A single leucine stands out on the face of YloU considered here. It is a large, greasy side chain on a helix whose neighboring positions are mostly alanines, small and just as water-shy. Around this patch lie several arginines, an aspartate and some exposed loop backbone. A binder therefore has two problems to solve: covering a shallow hydrophobic surface snugly, and dealing with the charges at its rim.

The target is the alkaline shock family protein YloU from Pseudonocardia, possibly one domain of it. The binder is a nanobody, a single antibody domain that recognizes its target mainly through three loops, CDR1, CDR2 and CDR3.

Target sequence: MPDVPDRAADVAAAVLAHPDIARLDGGPFGTVASYRPGRRRLLGVRIGAGDEPVELAVVVRLGTPLPQLAEELGAVVRGVLGPVPVEVTFSDVVSAPGPAAARPGGDRPDP

Starting nanobody: QVQLVESGGRLVQTGGSLRLSCAASGDTFDIVAYGWFRQAPGKEREFVAAIAWTHGITYYADSVAGRFTISRDNAKNTVALQMNSLKPEDTAIYYCAAILIDEDGGYSRYWGQGTQVTVSS

Predicted complex (target, then binder):
């Protein structure tokens, strides 16, 4: 049986690898998060109990229409977790600047 | 802190193949994803491929799908980009990127210095 805390990290990794995603955040109330035994908490993914939707909270790059991106992210989550309902919160839309080339080895999206 | 070093970029002919590597060193245990991006002269940096570290889900830009393969070498702590059927429009500086979970539960993205790929007609 897969370890439940690892599932949230797997989802986060898949979402963050998507090119239109700038970052994950905790949503407007800070409640979209996962707590993993023996590991740091993880923002932007909340796997609920039973039939509850998986929640994502994302900051996205300007470009793809949001309804299309929500469908794509739903498919990403279901690729990791199997058939579950997914709710996506778009916390912000940012311009698509190049990576911060002035900081080798590290980059946070917000100064 | 994580350092990323790309290698393998060189001049190749149209139709040729090339394998890029990205070596990660430092605090690599918290890496959740790797990606490859590229930037051609006069253009914005664009997404090429990504791999979610723990589940192995891969993503590809439409322009490279079916020709490029991203992969992980666990023994060497490296990520690679196998590029087949190269075209002149693939000419660019290729950058490796990694995403890590921070101590506060947020995420940091790290970039390498880039490696030049040139595809001649």
């Amino acid at each position: 049986m897969p370890d439940v805390p690892d599932r949230a990290a797997d989802v986060a990794a898949a979402v963050l690898a998507h090119p239109d995603i700038a970052r994950l955040d905790g949503g407007p109330f800070g409640t979209v998060a996962s707590y993993r035994p023996g590991r740091r908490r993880l923002l932007g993914v909340r796997i609920g109990a039973g039939d509850e939707p998986v929640e994502l909270a994302v900051v996205v790059r300007l470009g793809t229409p949001l309804p299309q991106l929500a469908e794509e992210l739903g498919a990403v989550v279901r690729g990791v977790l199997g058939p579950v309902p997914v709710e996506v919160t778009f916390s912000d839309v940012v311009s698509a600047p190049g990576p911060a080339a002035a900081r080798p080895g590290g980059d946070r999206p917000d100064p | 802190q994580v350092q990323l070093v790309e290698s393998g970029g060189r001049l190749v002919q149209t139709g040729g193949s090339l394998r890029l590597s990205c070596a990660a060193s430092g605090d690599t245990f918290d890496i959740v994803a790797y990606g490859w991006f590229r930037q051609a002269p006069g253009k914005e940096r664009e997404f090429v491929a990504a791999i979610a570290w723990t589940h192995g889900i891969t993503y590809y830009a439409d322009s490279v799908a079916g020709r490029f393969t991203i992969s992980r070498d666990n023994a060497k702590n490296t990520v690679a980009l196998q590029m087949n059927s190269l075209k002149p429009e693939d000419t660019a500086i290729y950058y490796c990127a990694a995403i890590l979970i921070d101590e506060d539960g947020g995420y940091s993205r790290y970039w390498g210095q880039g490696t030049q790929v040139t595809v001649s007609s």

Residues are numbered sequentially along each chain, not by an antibody scheme. The leucine is Leu16, and the alanines around it are Ala9, Ala12, Ala13, Ala14 and Ala17. Everything below, structures and outcomes alike, is computed by a structure prediction model, and no experiment has tested it. Each design changes the best one so far, called the working design.

## Ala50Val/Ser108Arg

The first design changes two loops at once. Ala50Val adds a little greasy bulk in CDR2, and Ser108Arg puts a long, positively charged side chain in CDR3. The starting nanobody has no reliable predicted placement on the target, so neither old residue has a contact worth describing.

The pair is predicted to impair binding, and the starting design stays. The new residues have no dependable placement either, so the contacts offer no explanation.

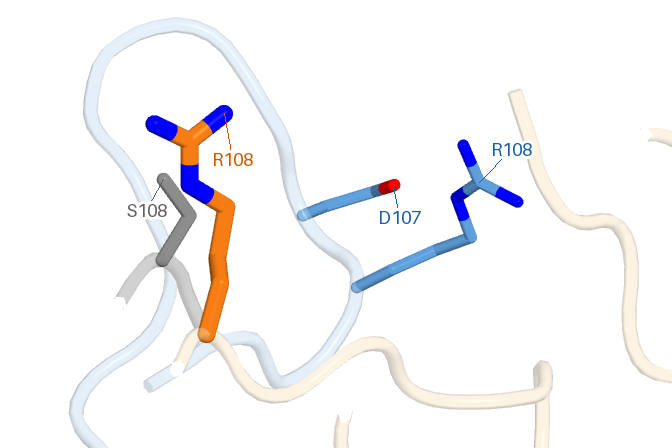
Close-up of Ser108Arg, with the old side chain in gray, the new one in orange, and the target's Asp107 and Arg108 in blue. Only one of the repeated predictions is pictured each time, with dashes for its possible hydrogen bonds; the description keeps to bonds found in a majority of the models.

## Arg109His

Arg109 sits late in CDR3. Histidine is shorter, aromatic and much less firmly charged. The working design is still the start, so what Arg109 touches remains unknown.

This one is expected to be a weaker binder and is set aside. With no trustworthy pose before or after, the reason stays open.

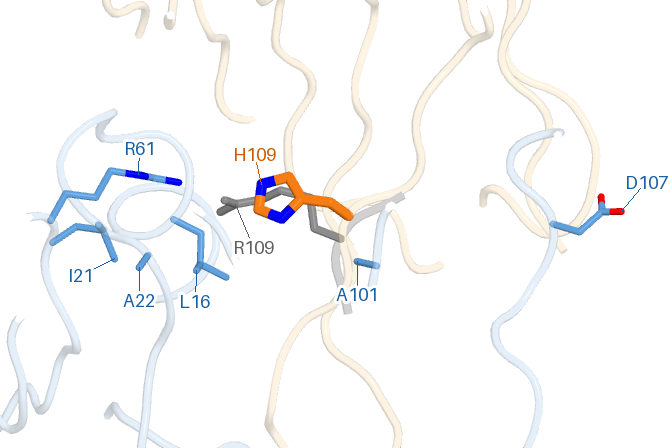
Close-up of Arg109His, with the target's Leu16, Ala22 and Arg61 among the residues drawn.

## Glu103Asp/Arg109Met

Two CDR3 residues change here. Glu103Asp keeps the negative charge on a shorter side chain, while Arg109Met swaps a positive charge for a flexible, greasy chain. Neither old residue has a contact that can be relied on.

The design comes out behind in the prediction, and the start is kept. The model still finds no convincing placement, and the two effects cannot be separated.

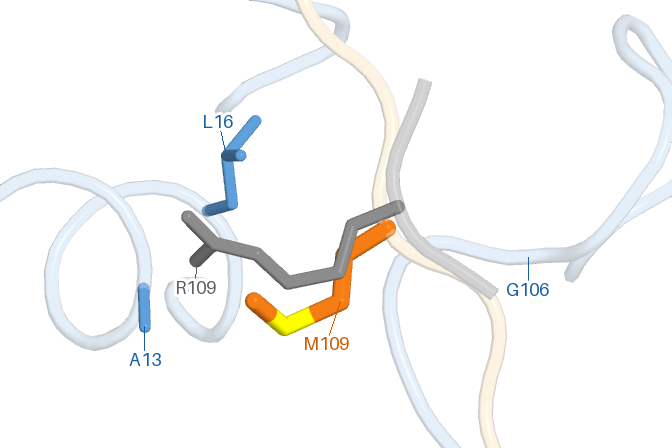
Close-up of Arg109Met, the old binder laid onto the new pose, with the target's Ala13, Leu16 and Gly106.

## Ala33Val/Tyr107Met

Ala33Val enlarges a small hydrophobic side chain in CDR1. Tyr107Met replaces a rigid aromatic ring in CDR3 with a slimmer, flexible chain. In the starting design, neither position has a settled partner on the target.

The pair is predicted to improve binding by a large margin, and it becomes the working design. A confident pose now appears. Val33 nestles against the target's Ala13, Leu16 and Ala17, and Met107 lies against its Leu16, Arg23 and Leu24. Two greasy side chains probably suit this patch, though the pair alone can't show which one matters more.

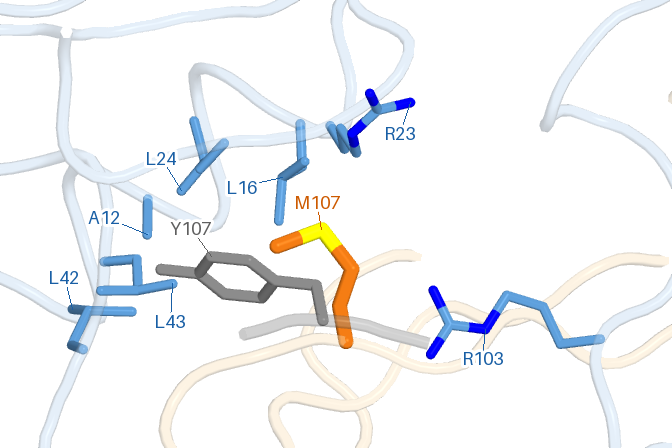
Close-up of Tyr107Met, with the target's Leu16, Arg23 and Leu24 among the residues drawn.

## Ala52Arg/Ser108Arg

Ala52, in CDR2, rests against the target's Ala13. Ser108, in CDR3, has no lasting contact. Both become arginine, long and positively charged.

The double substitution is expected to hurt badly, and the working design is unchanged. The reliable pose disappears. A bulky charge in place of Ala52 would plausibly disturb a close alanine-to-alanine fit, but with two arginines arriving together the blame can't be assigned.

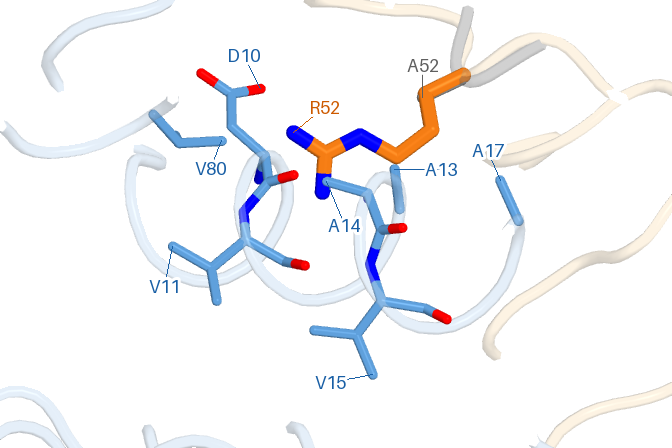
Close-up of Ala52Arg, the variant laid onto the earlier design's pose, with the target's Asp10, Ala13 and Ala17 among the residues drawn.

## Ser108His

Position 108 now changes alone, from small, polar serine to the larger ring of histidine. Ser108 makes no steady contact with the target.

Histidine is predicted to impair binding severely, so serine stays. Confidence in the pose is lost again. Since the old residue had no contact to lose, the contacts don't say why.

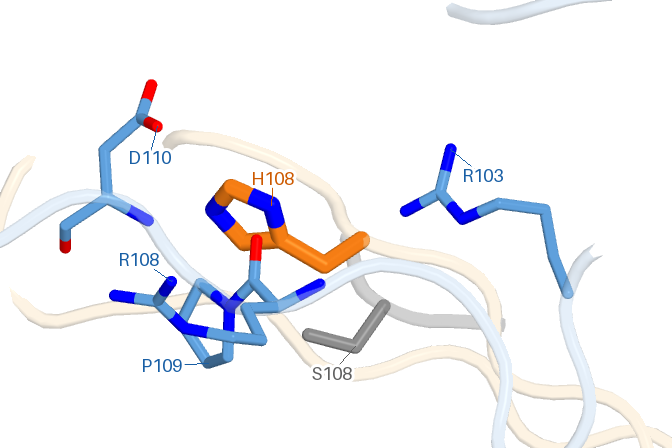
Close-up of Ser108His, with the target's Arg103, Arg108, Pro109 and Asp110.

## Ile99Leu

Ile99, at the start of CDR3, sits against the target's Leu16. Leucine has the same number of atoms and is just as greasy, but it branches one carbon further out.

The design comes out behind in the prediction, and Ile99 is retained. Leu99 still touches Leu16, so the listed contacts don't explain the drop. A difference in shape is the likeliest cause.

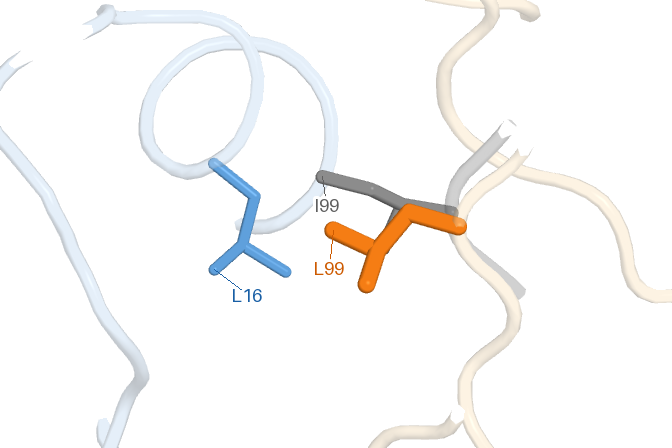
Close-up of Ile99Leu against the target's Leu16.

## Val32Thr

Val32, in CDR1, lies against the target's Ala13. Threonine has nearly the same size and shape, but a hydroxyl replaces one methyl group.

It is expected to be a weaker binder, and valine stays. Thr32 still reaches Ala13, although the nanobody shifts on the target. The likely cost is a polar group placed against a greasy surface.

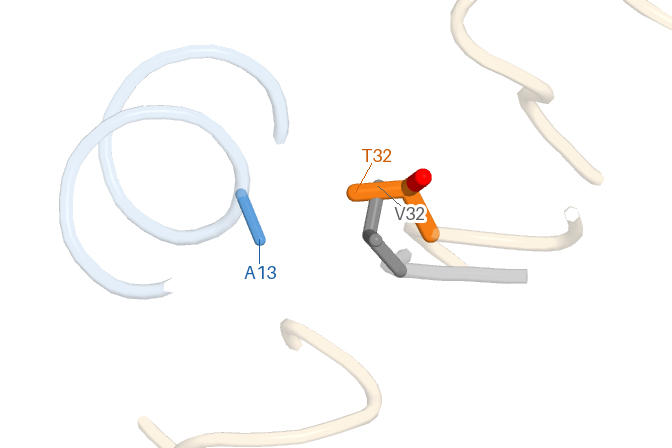
Close-up of Val32Thr beside the target's Ala13.

## Val32Asn

The same valine, with the same Ala13 contact, now becomes asparagine, whose amide is more strongly polar than a hydroxyl.

This substitution is expected to hurt, and by a wide margin, so Val32 remains. Asn32 keeps its touch on Ala13 and the pose shifts. There are even gains elsewhere: the binder's Ala52 meets the target's Ala14, and its Asp104 forms a salt bridge with the target's Arg40. These evidently don't compensate, which fits the idea that this spot disfavors polarity.

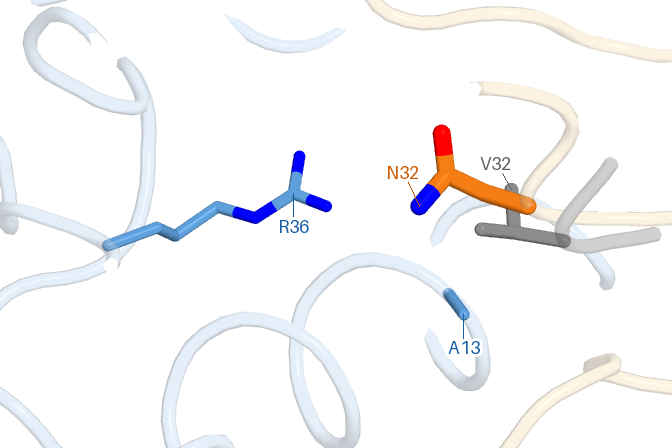
Close-up of Val32Asn, with the target's Ala13 and Arg36.

## Tyr110Asn

Tyr110, near the end of CDR3, rests its ring on the target's Gly105 and Gly106, away from the helix. Asparagine is smaller, polar and not aromatic.

Predicted binding is about the same, and the working design is not replaced. Asn110 loses the glycine contacts, while the shifted pose brings the binder's Phe29 against the target's Pro2. The tyrosine's contact probably contributes little.

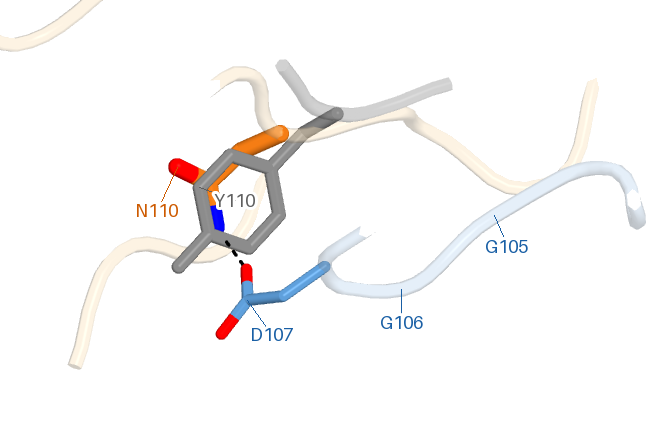
Close-up of Tyr110Asn, with the target's Gly105, Gly106 and Asp107.

## Ile101Leu

Ile101, in CDR3, touches the target's Leu42. As at position 99, the substitution moves the branch point of a greasy side chain without changing its size.

The leucine version comes out ahead in the prediction and becomes the working design. Leu101 keeps Leu42 and adds Ala9, while a shift in pose lays the binder's Glu103 against the target's Arg40. The leucine shape probably spans the two hydrophobic neighbors better.

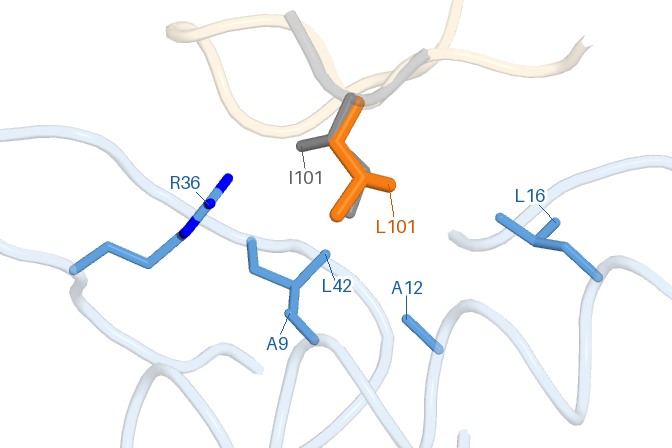
Close-up of Ile101Leu, with the target's Ala9, Leu16 and Leu42 among the residues drawn.

## Val33Asp

Val33 sits among the target's Ala13, Leu16 and Ala17. Aspartate is close to valine in size but carries a negative charge.

The change is predicted to impair binding drastically, and Val33 stays. No reliable placement survives. Burying a charge against three hydrophobic side chains is costly, which is the probable reason.

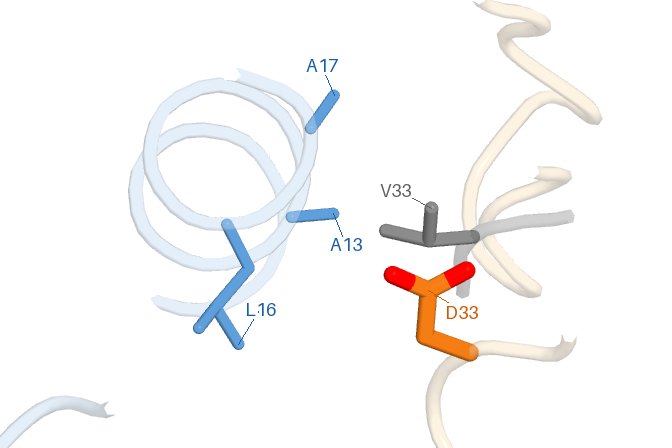
Close-up of Val33Asp, with the target's Ala13, Leu16 and Ala17.

## Leu101Tyr

Leu101, which touches the target's Ala9 and Leu42, becomes tyrosine, a larger aromatic residue with a hydroxyl at its tip.

It is expected to be a much weaker binder, and leucine is kept. Tyr101 still meets Leu42 but trades Ala9 for Ala12. As the pose shifts, the backbone of the binder's Gly105 loses hydrogen bonds to the backbone of the target's Arg41 and Leu43, and Met107 leaves Arg23. The ring is probably too big for this space.

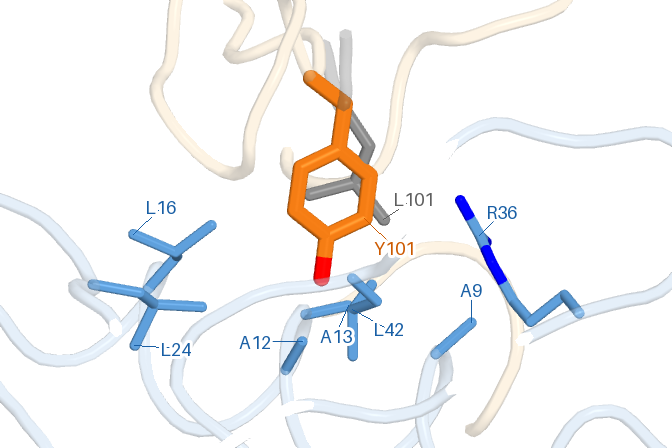
Close-up of Leu101Tyr, with the target's Ala9, Ala12 and Leu42 among the residues drawn.

## Leu101Val

The same leucine, with the same two contacts, now becomes valine, which is greasy but shorter.

Binding is again predicted to suffer heavily, and Leu101 holds its place. The confident pose is gone. Valine probably reaches too little of the surface that leucine covers.

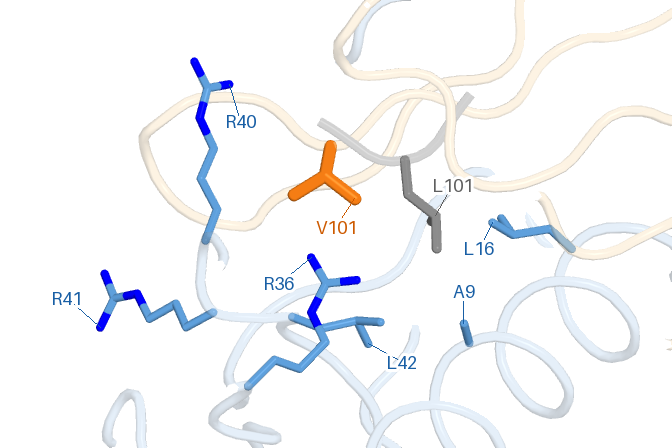
Close-up of Leu101Val, with the target's Ala9, Arg40 and Leu42 among the residues drawn.

## Arg109Lys

Now that there is a pose, Arg109 has a visible role: its side chain hydrogen-bonds to the backbone of the target's Ala22, despite sitting near the like-charged Arg61. Lysine keeps the positive charge but has a simpler, single-nitrogen tip.

Lysine is expected to hurt, and arginine stays. Lys109 remains near Arg61 and now lies against the target's Arg103, but the bond to Ala22 is gone. That loss is the likely reason, since the charge itself hasn't changed.

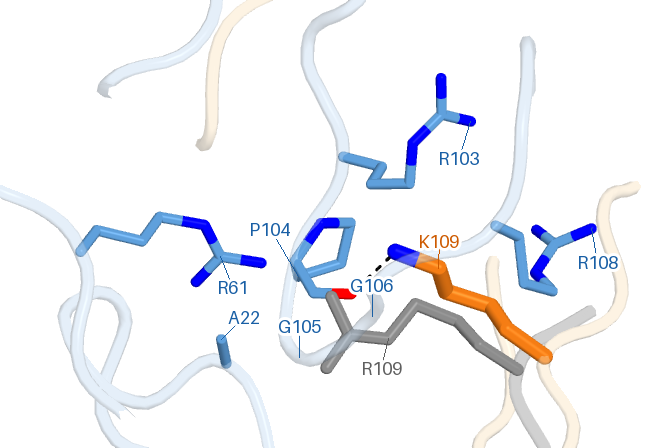
Close-up of Arg109Lys, with the target's Ala22, Arg61 and Arg103 among the residues drawn.

## Val33Ala

This substitution returns position 33 to the alanine of the starting design, while the rest of the working design stays. Val33 still touches the target's Ala13, Leu16 and Ala17.

The design falls far behind in the prediction, and valine is kept. Ala33 reaches only Ala17. The shifted pose gives the binder's Asp104 a salt bridge with the target's Arg41, but Leu101 loses Ala9 and His55 loses Val80. Alanine is probably too small to fill the space.

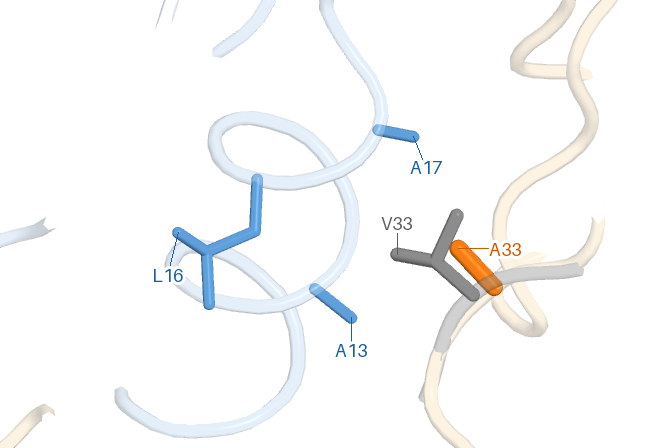
Close-up of Val33Ala, with the target's Ala13, Leu16 and Ala17.

## Ser108Tyr

Ser108, still without a steady contact, becomes tyrosine, a large aromatic residue with a polar tip.

The tyrosine version is predicted to improve binding, and it becomes the working design. Yet Tyr108 has no steady target contact of its own. Around it, the backbone of the binder's Gly105 exchanges its hydrogen bonds with Arg41 and Leu43 for one with the backbone of the target's Leu24, and Met107 lets go of Leu16. These contacts don't clearly explain the gain. Being aromatic can't be the whole story, since histidine did badly here.

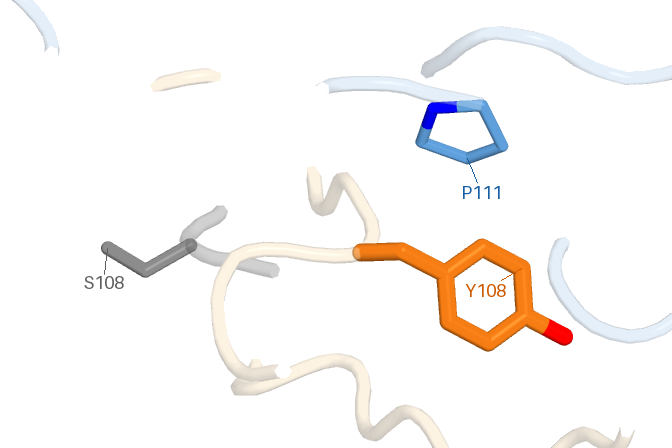
Close-up of Ser108Tyr, the old binder laid onto the new pose, with the target's Pro111.

## The design that comes out on top

The best design is this last one, carrying Ala33Val, Leu101 in place of Ile101, Tyr107Met and Ser108Tyr. It is predicted to bind far better than the start, with a confident interface.

Final nanobody: QVQLVESGGRLVQTGGSLRLSCAASGDTFDIVVYGWFRQAPGKEREFVAAIAWTHGITYYADSVAGRFTISRDNAKNTVALQMNSLKPEDTAIYYCAAILLDEDGGMYRYWGQGTQVTVSS

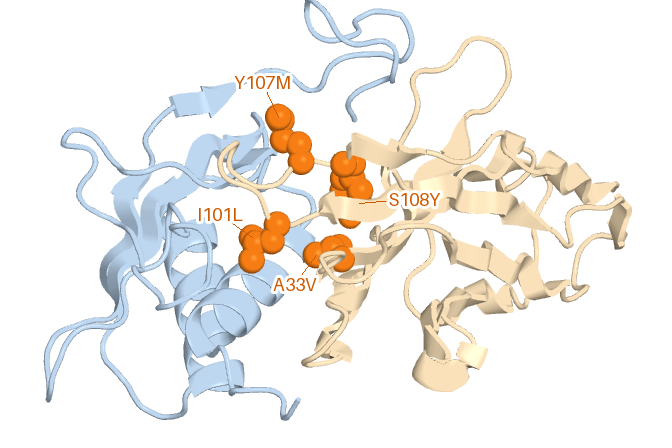
The whole final complex, with the target in pale blue, the binder in pale orange, and the side chains that differ from the start as orange spheres.

## What this target wants from a binder

The predictions favor a greasy, closely fitted center over the alanine-rich helix. Position 33 wants valine: alanine is too small, and aspartate brings a charge. Next to it, position 32 also favors valine, with polar threonine worse and asparagine much worse.

In CDR3, shape matters as much as greasiness. Position 101 favors leucine over isoleucine, valine and tyrosine, while position 99, against Leu16, favors isoleucine over leucine. Methionine at 107 is promising, but it arrived together with Val33 and was never tested alone.

CDR2 supplies the other half of the grip. Ala50 and Ala52 sit against the target's Ala17 and Ala13, and Ile57 covers Ala14 and Val76. Small residues look sensible at 50 and 52, though the larger ones tried there always came with a second change. Thr54 hydrogen-bonds to Asp10, and the side chains of His55 and Tyr59 bond to the backbone of Gly79 and Ala14. These four positions, 54, 55, 57 and 59, were never varied, so their value is inferred from contacts alone.

At the rim, the predictions favor arginine at 109, where lysine loses the bond to Ala22's backbone. Glu103 lies against Arg40, a sensible place for a negative charge. Position 108 favors tyrosine over serine and disfavors histidine, for reasons the contacts leave unclear, and position 110 seems tolerant.

What to avoid, above all, is charge or polarity facing the helix's alanines and Leu16, and side chains there that are too short or too bulky for the space. New polar contacts at the edge did not rescue a poorly filled center in any of these predictions.